# Designing a minibinder against GreA

The target is GreA, a bacterial transcription elongation factor, here from the Parcubacteria group. The binding site stretches from a helical face with charged and aromatic side chains to a region of strands, loops and short helices, where nonpolar patches lie among polar groups.

Target sequence: MEYLTKQGLEKLKQELEERKKKRQDIAKRLEEVKALGDLSENVEYAQTKDEQSFNEGRVAELENIVSRARVYEGGGGQIEQVGIGSTVAVALKVGGKINKKLKREFSIVGSQEAEPMKGRISLESPIGKALMGHKLNDEVNVDTPKGRQKYVIIKIS

The starting binder has 66 residues and forms two helices, the first of which supplies most of the contacts.

Starting binder sequence: DEEEEELAQLYWDYDTFKDEAQFQMRRKLERAKKSGGGEKAVKKVLKEYEKELKEIEKFLEKIKKR

The two are predicted to dock like this:
């Protein structure tokens, strides 16, 4: 299941169509190079075959994403509990004590639209998965490479 | 005390950025391997990850200068 905003899905569909058109161009280039002679020593032929493989791989990937897509509204998550599209403010609990001065805001998005440094985290990531379905004031455990951290949800918007 | 708390917040941000970027890289790498796009698709994922790590490390350097 691939969660995407309507805008995100349309961008991927546009890329898919562009890649399908490129498929035909690449096939034409391969026939033209093939017609020019010995392919065993032709660097252009080898490079074009690599481009074909890359493009076909991307087409297959995009078709899979589009076929599994579920559209959601961006920036308008549920206020009562964390869901896809929610913005969640959390505070870190250190040494069994909640430090409300250590706060972080996350926007829960689909994995194709994640931008970690902008606070847009995937619902499938450790942090995103741990937060999903929780309510205001819930304490949530998140397992990280440095160990288990405990967050408290202080705002959902 | 306020400076100490601000630094703790910034290091928490740095750790979060790094962990989330690694998660995304691993997910994209698995998808690239399954797509049949070849070594070029795998290299593209790794190059994008390296670029993102450089931005995250620049964030860390700014923290250290404060």
């Amino acid at each position: 299941m691939e969660y995407l905003t309507k805008q995100g899905l349309e961008k991927l569909k546009q890329e898919l169509e562009e890649r399908k058109k490129k498929r035909q161009d690449i096939a034409k280039r391969l026939e033209e190079v093939k017609a020019l002679g010995d392919l065993s020593e032709n660097v252009e032929y080898a490079q074009t075959k690599d481009e074909q493989s890359f493009n076909e791989g991307r087409v297959a990937e995009l078709e899979n994403i589009v076929s599994r897509a579920r559209v959601y509204e961006g920036g308008g998550g549920q206020i009562e509990q964390v869901g896809i599209g929610s913005t969640v403010a959390v505070a870190l609990k250190v040494g069994g004590k909640i430090n409300k001065k250590l706060k972080r805001e996350f926007s829960i998005v689909g994995s194709q639209e994640a931008e970690p440094m902008k606070g847009r985290i995937s619902l499938e990531s450790p942090i995103g998965k741990a937060l999903m379905g929780h309510k205001l004031n819930d304490e949530v455990n998140v397992d990280t490479p440095k160990g288990r951290q405990k967050y408290v949800i202080i705002k959902i918007s | 005390d306020e400076e100490e708390e601000e630094l703790a917040q910034l290091y928490w941000d740095y750790d979060t950025f790094k962990d989330e970027a690694q998660f995304q890289m691993r997910r994209k790498l698995e998808r690239a391997k399954k797509s049949g796009g070849g070594e070029k698709a795998v290299k593209k994922v790794l190059k994008e990850y390296e670029k993102e790590l450089k931005e995250i490390e620049k964030f860390l350097e700014k923290i250290k200068k404060r």

All structures and outcomes here are predictions from a structural model, plausible but untested by experiment. Each trial mutates the best design so far and is compared with it.

## Trial 1: F23L

Binder F23, in the first helix, rests on target E124, S125 and P126. With leucine in its place, predicted binding is greatly reduced, and the model cannot place the binder reliably. Leucine is also hydrophobic, but it lacks the flat ring that probably suits this stretch of the target. The mutation is discarded.

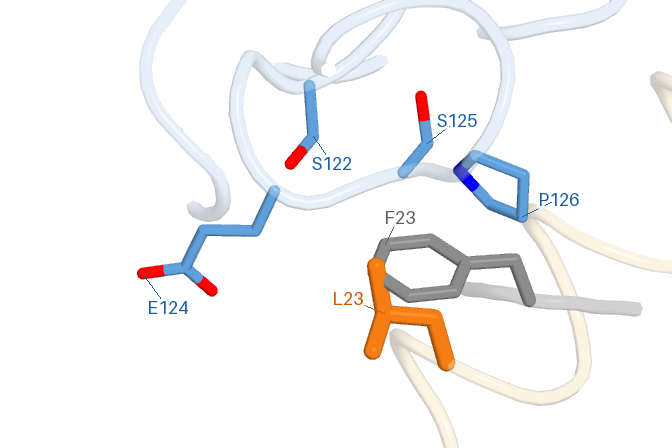
F23L beside target S122, E124, S125 and P126, with the old side chain in gray, the new one in orange and target residues in blue. Only one of the repeated predictions is pictured each time, with dashes for its possible hydrogen bonds; the text counts only contacts that most of the models share.

## Trial 2: F23W

The same phenylalanine, lying over target residues 124 to 126, now becomes tryptophan. Predicted binding is improved, and this becomes the best design so far.

W23 keeps the old contacts and also reaches target S122. Binder E20 gains a hydrogen bond to the backbone of target I127, although binder F17 leaves target P116 and binder R31 leaves target E61. The broader ring likely covers the surface more fully.

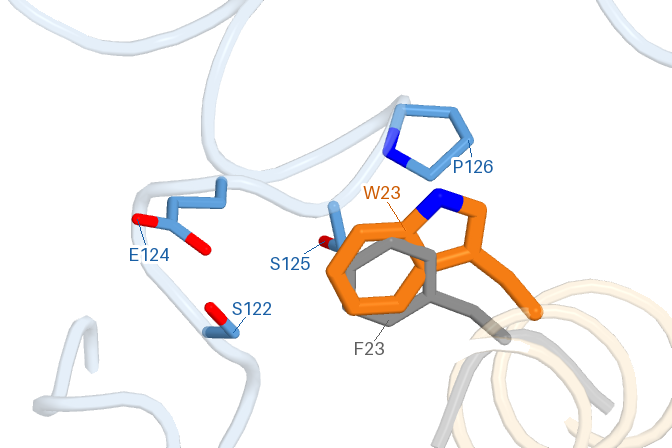
F23W with target S122, E124, S125 and P126.

## Trial 3: A21L, Q24N, A41V and F59Y

In the first helix, A21 grazes target P116, and Q24 grazes target S111, A114 and P116. In the second, A41 sits against target F54, and F59 lies at the edge of target M117. Predicted binding is essentially unchanged, so the set is not kept.

L21 packs against target P116 and M117, V41 stays on F54, and N24 and Y59 remain marginal. Binder K40 and K44 lose contact with F54, so gains and losses may cancel.

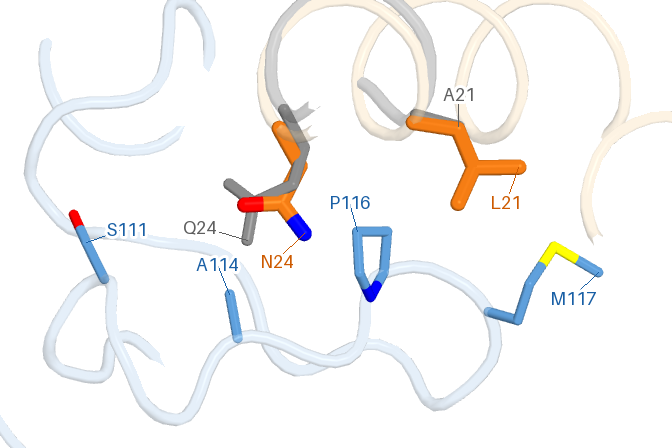
Q24N and A21L near target S111, A114, P116 and M117.

## Trial 4: F17W, W23F, S35A and K40S

Binder F17 touches target R104 and M117, W23 covers the surface around P126, S35 meets G57, and K40 leans on F54. The variant underperforms in silico and is dropped.

W17 trades target R104 for P116, A35 stays on G57, and S40 hardly reaches F54. F23 gives up target S122, and binder E20 loses its hold on I127. Reversing the gain of trial 2 is a likely cause, though the other mutations may contribute.

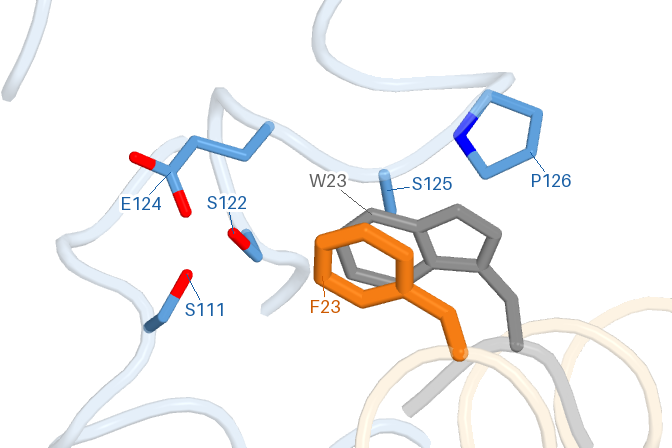
W23F with target S111, S122, E124, S125 and P126.

## Trial 5: W12M, D13Q, E20Y and A41F

Binder W12 packs among target V90, L92, L102, K103 and R104 and hydrogen-bonds to Y151. D13 forms a salt bridge with target R104. E20 lies against target P116, I121 and I127 and hydrogen-bonds to S125 and the I127 backbone, while A41 touches F54.

Computed binding goes down sharply, no dependable pose emerges, and the set is rejected. Removing a well-packed ring and two interacting carboxylates together is probably too much, but the individual costs cannot be separated.

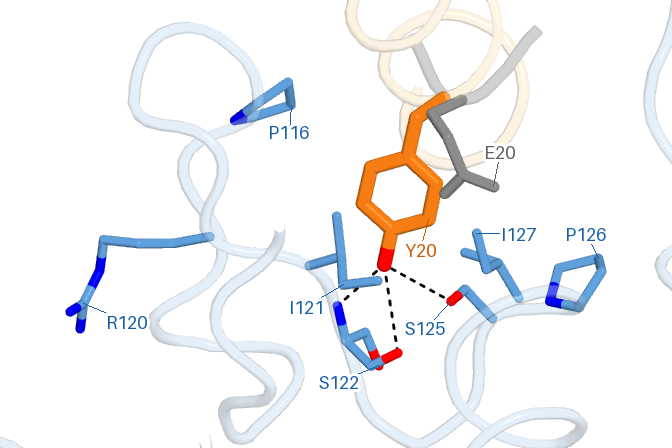
E20Y among target P116, I121, S122, S125, P126 and I127.

## Trial 6: W23F, G37K and V45I

Besides W23 on the target's P126 surface, this trial alters G37, a binder loop residue skimming target S53, F54 and G57, and V45, which has no lasting target contact. Predicted binding is much weaker, the binder's placement becomes uncertain, and the set is discarded.

Phenylalanine at 23 allows a defined complex in the starting design, so it is unlikely to be the whole explanation. Lysine may crowd the target or strain a turn that glycine accommodates.

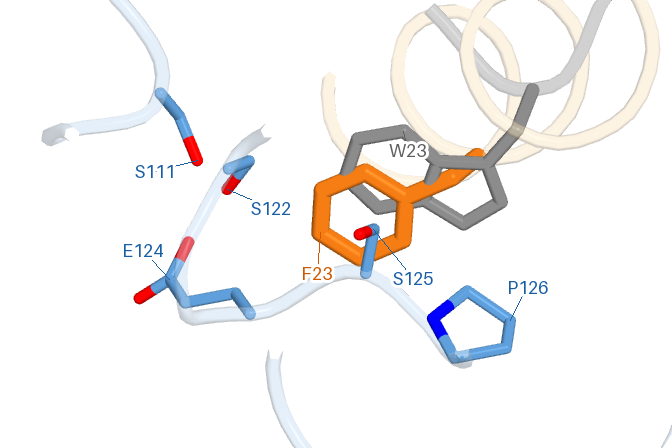
W23F near target S122, E124, S125 and P126.

## Trial 7: E20Y

Binder E20, which hydrogen-bonds to target S125 and the I127 backbone, is now replaced on its own. The tyrosine variant comes out behind in the prediction and is not kept.

Y20 still packs on target P116 and I121 and finds a hydrogen bond to the S122 backbone, but both original hydrogen bonds disappear. This spot seems to favor a carboxylate that can accept bonds from both partners over extra ring surface.

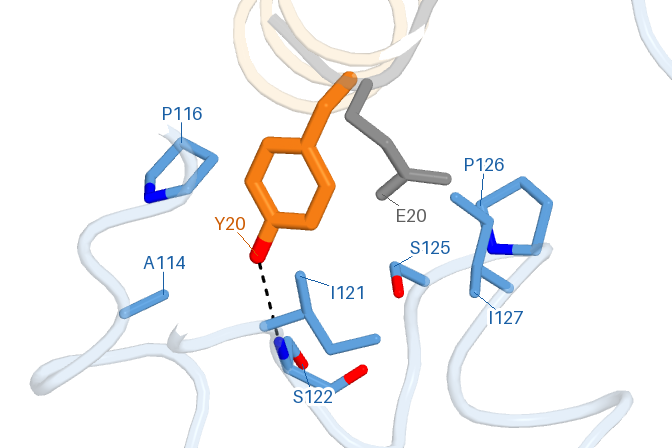
E20Y with target P116, I121, S122, S125 and I127.

## Trial 8: E20D, A21F, E52K and I56V

Binder E20 bonds to target S125 and I127, and neighboring A21 brushes P116. In the second helix, E52 makes no steady contact and I56 packs on target M117. Predicted binding is greatly reduced, with no trustworthy pose, so the mutations are dropped.

Aspartate keeps the charge of glutamate but may be too short to reach the same partners. A bulky ring at 21 could also interfere.

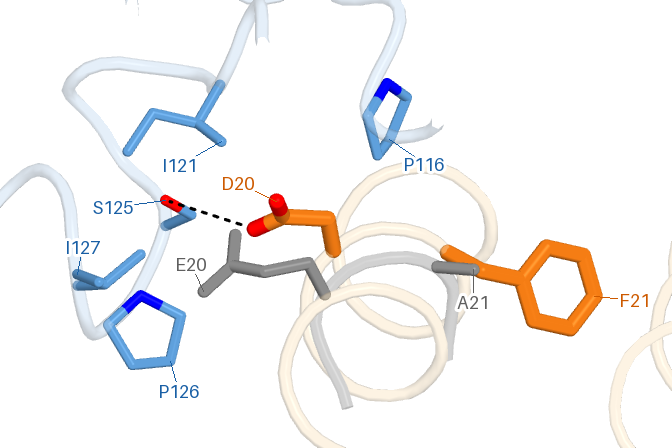
E20D and A21F near target P116, I121, S125 and I127.

## Trial 9: T16S

Binder T16 packs against target F106, and serine removes its methyl group. Computed binding goes down, and threonine stays.

S16 hydrogen-bonds to target R104 but no longer touches F106. Binder F17 also loses R104, and binder E20 loses its bond to the I127 backbone. In this setting, the new polar contact apparently fails to offset those losses.

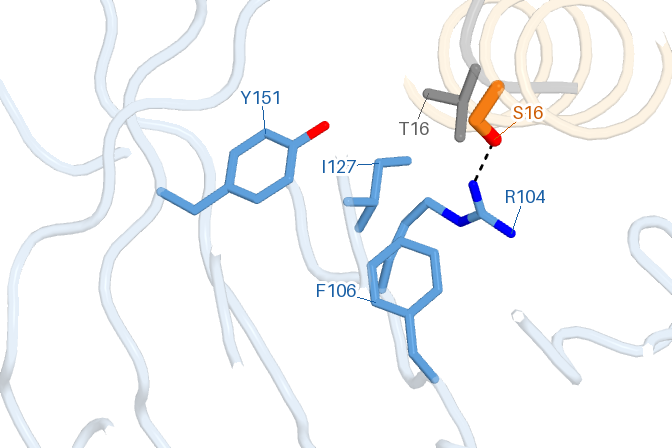
T16S with target R104, F106, I127 and Y151.

## Trial 10: E20D, Q24E and A41E

These mutations replace E20 at target S125 and I127, Q24 at the edge of target A114 and P116, and A41 against target F54. The variant falls far behind in the prediction, lacks a well-defined complex, and is set aside.

The shorter side chain at 20 is again a suspect. The new glutamates also bring charge next to largely nonpolar groups, where shedding water may be costly.

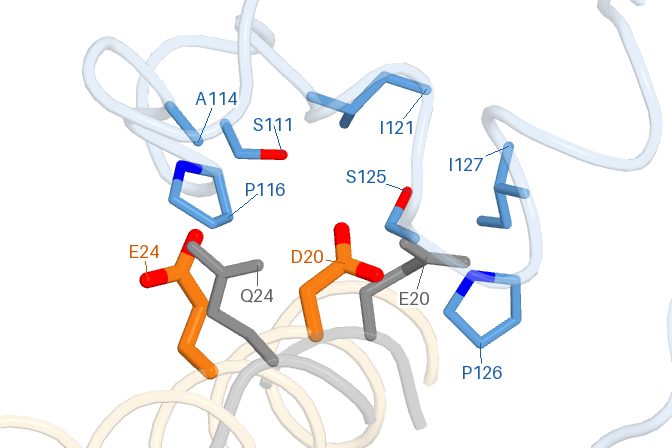
E20D and Q24E near target S111, A114, P116, S125 and I127.

## Trial 11: E20I, E52P and E55L

Binder E20 supplies the hydrogen bonds to target S125 and I127, whereas E52 has no regular partner and E55 only brushes target M117. Predicted binding is far weaker, and the model settles on no clear arrangement. The set is rejected.

Isoleucine cannot make side-chain hydrogen bonds, and proline may disrupt the second helix. Either could account for the result.

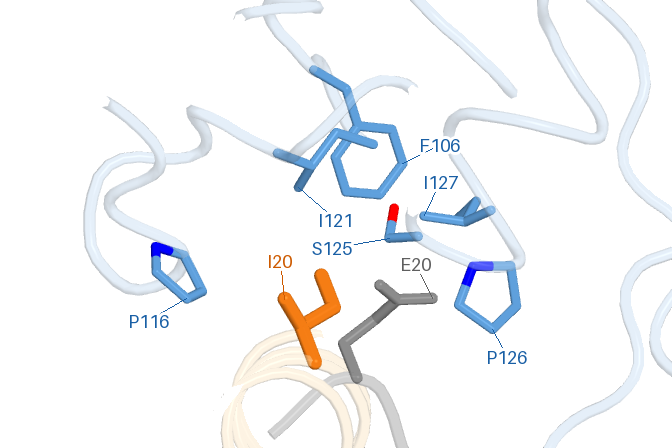
E20I among target F106, P116, I121, S125 and I127.

## Trial 12: D13Y

Binder D13, in the first helix, pairs with the positive charge of target R104. With tyrosine here, computed binding goes down steeply, so aspartate is retained.

Y13 packs on R104 and hydrogen-bonds to the backbone of target K103, but the salt bridge is gone, and binder A8 loses target L102. Charge pairing with the arginine appears to matter more than covering it with a ring.

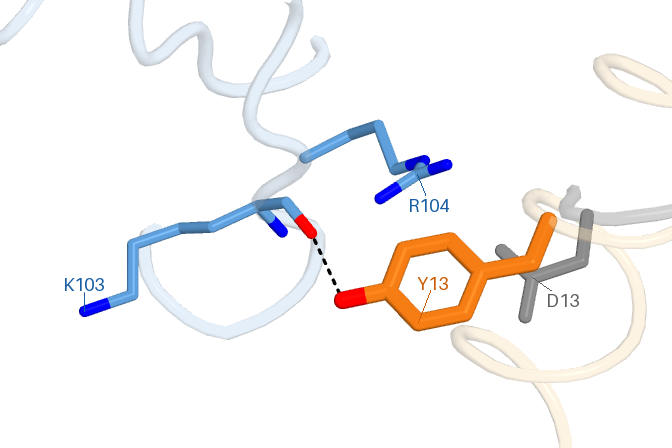
D13Y beside target K103 and R104.

## Trial 13: T16W, F17H, W23Y and I56M

Binder T16 touches target F106, F17 touches R104 and M117, W23 covers the P126 surface, and I56 meets M117. The variant underperforms by a wide margin in silico, gives no reliable pose, and is discarded.

Tryptophan may be too large for the space at 16, and histidine makes position 17 more polar beside a methionine. Neither effect is isolated.

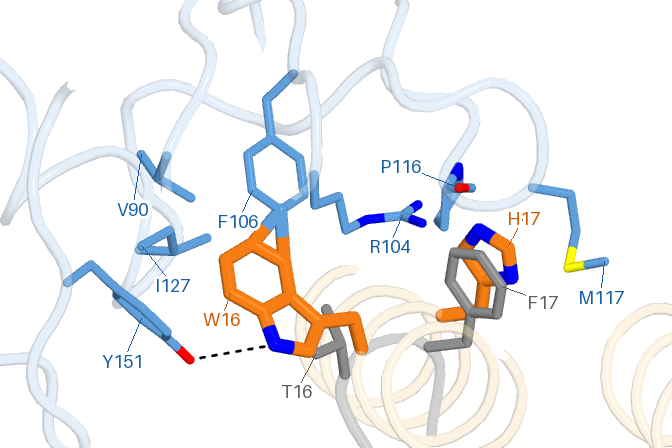
T16W and F17H near target R104, F106, P116, M117 and I127.

## Trial 14: D19M, A41Y, K43R and K44H

Binder D19 touches target P145. In the second helix, A41 and K44 both contact target F54, with K44 also close to the like charge of target R19. K43 has no steady partner. Predicted binding is stronger, and all four mutations are carried forward.

M19 packs against target P126, I127, T144 and P145, a mostly nonpolar patch suited to a flexible hydrophobic side chain. Y41 spreads over target F54, G57 and R58 and hydrogen-bonds to E61. H44 keeps F54 without the close like-charge pairing, and R43 stays out of contact. Binder K40 moves from F54 into a salt bridge with target D50. The added packing at 19 and 41 is a plausible source of the gain, but the credit cannot be divided.

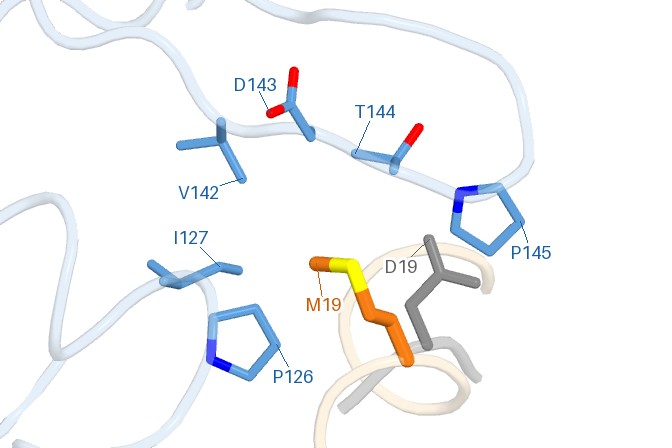
D19M with target P126, I127, T144 and P145.

## Trial 15: D15E, R27K and E55Q

Binder D15 and R27 form salt bridges with target K146 and E124, respectively, while E55 has no stable contact. Computed binding stays about level, and the set is not adopted.

E15 preserves its salt bridge, K27 only just reaches target E124, and Q55 grazes M117. Position 15 seems to accept either acid, and the bridge from 27 may contribute little.

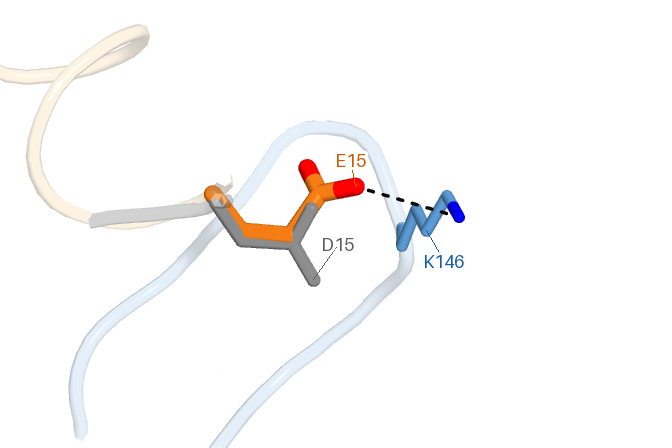
D15E beside target K146.

## Trial 16: E5D, W23Y and H44R

Binder E5 pairs with target K101, W23 lies over S122 and residues 124 to 126, and H44 rests on F54. The variant comes out roughly even in the prediction, leaving the best design so far in place.

D5 keeps the salt bridge and R44 keeps the packing. Y23 loses target S122 but hydrogen-bonds to the E124 backbone, which may compensate for its smaller ring. Its tolerance here suggests that W23Y is not the main problem in trial 13.

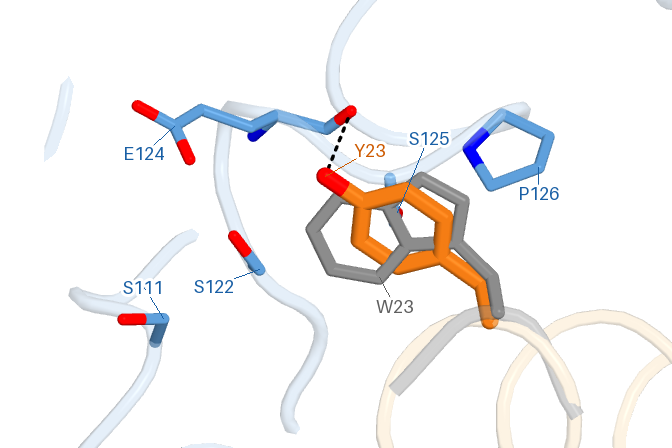
W23Y with target S122, E124, S125 and P126.

## Trial 17: E55R

This mutation reverses the charge of binder E55, a second-helix residue with no consistent target contact. Predicted binding is effectively unchanged, and glutamate stays.

R55 merely brushes target M117, and binder F17 picks up P116. Position 55 is probably too peripheral for its charge to matter much.

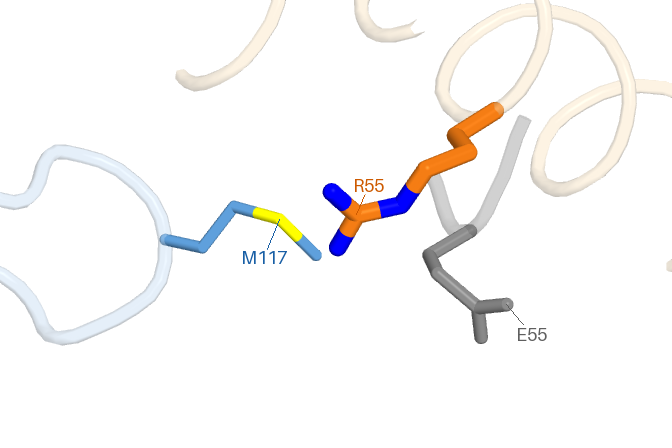
E55R near target M117.

## Trial 18: E5D, T16S and Q24L

Binder E5 forms a salt bridge with target K101, and T16 now packs on F106 and I127. Q24 touches target A114 and hydrogen-bonds to its backbone. The variant outperforms the best design so far in silico, and all three mutations are kept.

D5 maintains the salt bridge, and S16 exchanges its packing for a hydrogen bond to target R104. L24 gives up the backbone bond but packs on target S111, A114 and P116, while binder A21 gains P116.

Leucine on this fairly nonpolar patch is the likeliest contributor, since E5D belongs to a neutral set in trial 16 and T16S alone lowers predicted binding in trial 9. However, Q24L is never tested alone, and serine may behave differently now that M19 is nearby.

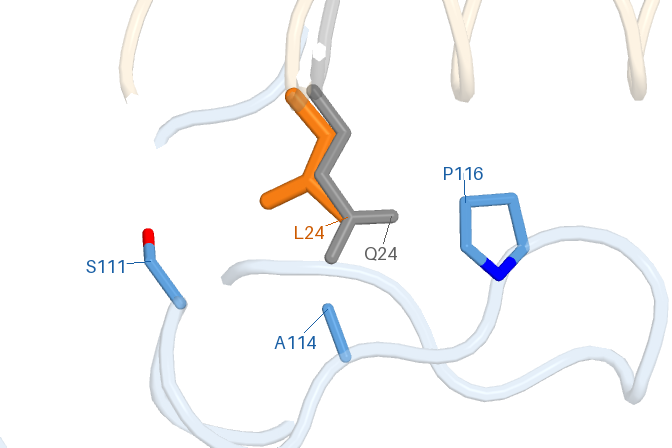
Q24L with target S111, A114 and P116.

## The final design

The design from trial 18 is the best overall. It carries E5D, T16S, D19M, F23W, Q24L, A41Y, K43R and K44H. Its predicted binding is much stronger than that of the starting design, and its interface is modelled with confidence.

Final binder sequence: DEEEDELAQLYWDYDSFKMEAQWLMRRKLERAKKSGGGEKYVRHVLKEYEKELKEIEKFLEKIKKR

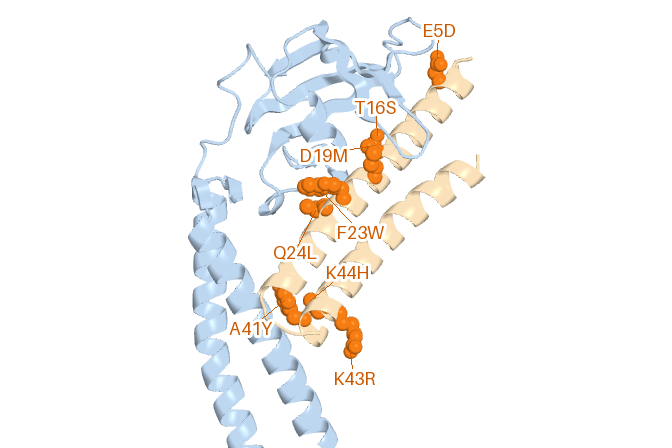
The final complex, with the target in pale blue, the binder in pale orange and side chains that differ from the start as orange spheres.

## What the predictions favor against GreA

The binder's first helix carries most of the interface, and single mutations give the clearest evidence at 13, 20 and 23. The predictions favor aspartate at 13 to pair with target R104, and glutamate at 20 to hydrogen-bond to target S125 and the I127 backbone. At 23 they favor a large aromatic ring over target P126: tryptophan outperforms phenylalanine, and tyrosine appears a workable alternative. Binder W12 packs extensively around target L92 and Y151 and looks worth preserving, although it is never mutated alone.

Evidence from combined mutations supports hydrophobic side chains at 19 and 24, facing the target's P145 and P116 patches, and tyrosine at 41 against target F54 and E61. Either acid appears to serve at 5 and 15, opposite target lysines. Position 16 seems suited to a small residue, while 55 is largely indifferent to charge.

The changes to avoid are leucine at 23, tyrosine in place of the acid at 13, and replacement of E20, since every variant lacking that glutamate has weaker predicted binding. Overall, the predictions favor extending nonpolar packing while keeping the polar anchors at 13 and 20.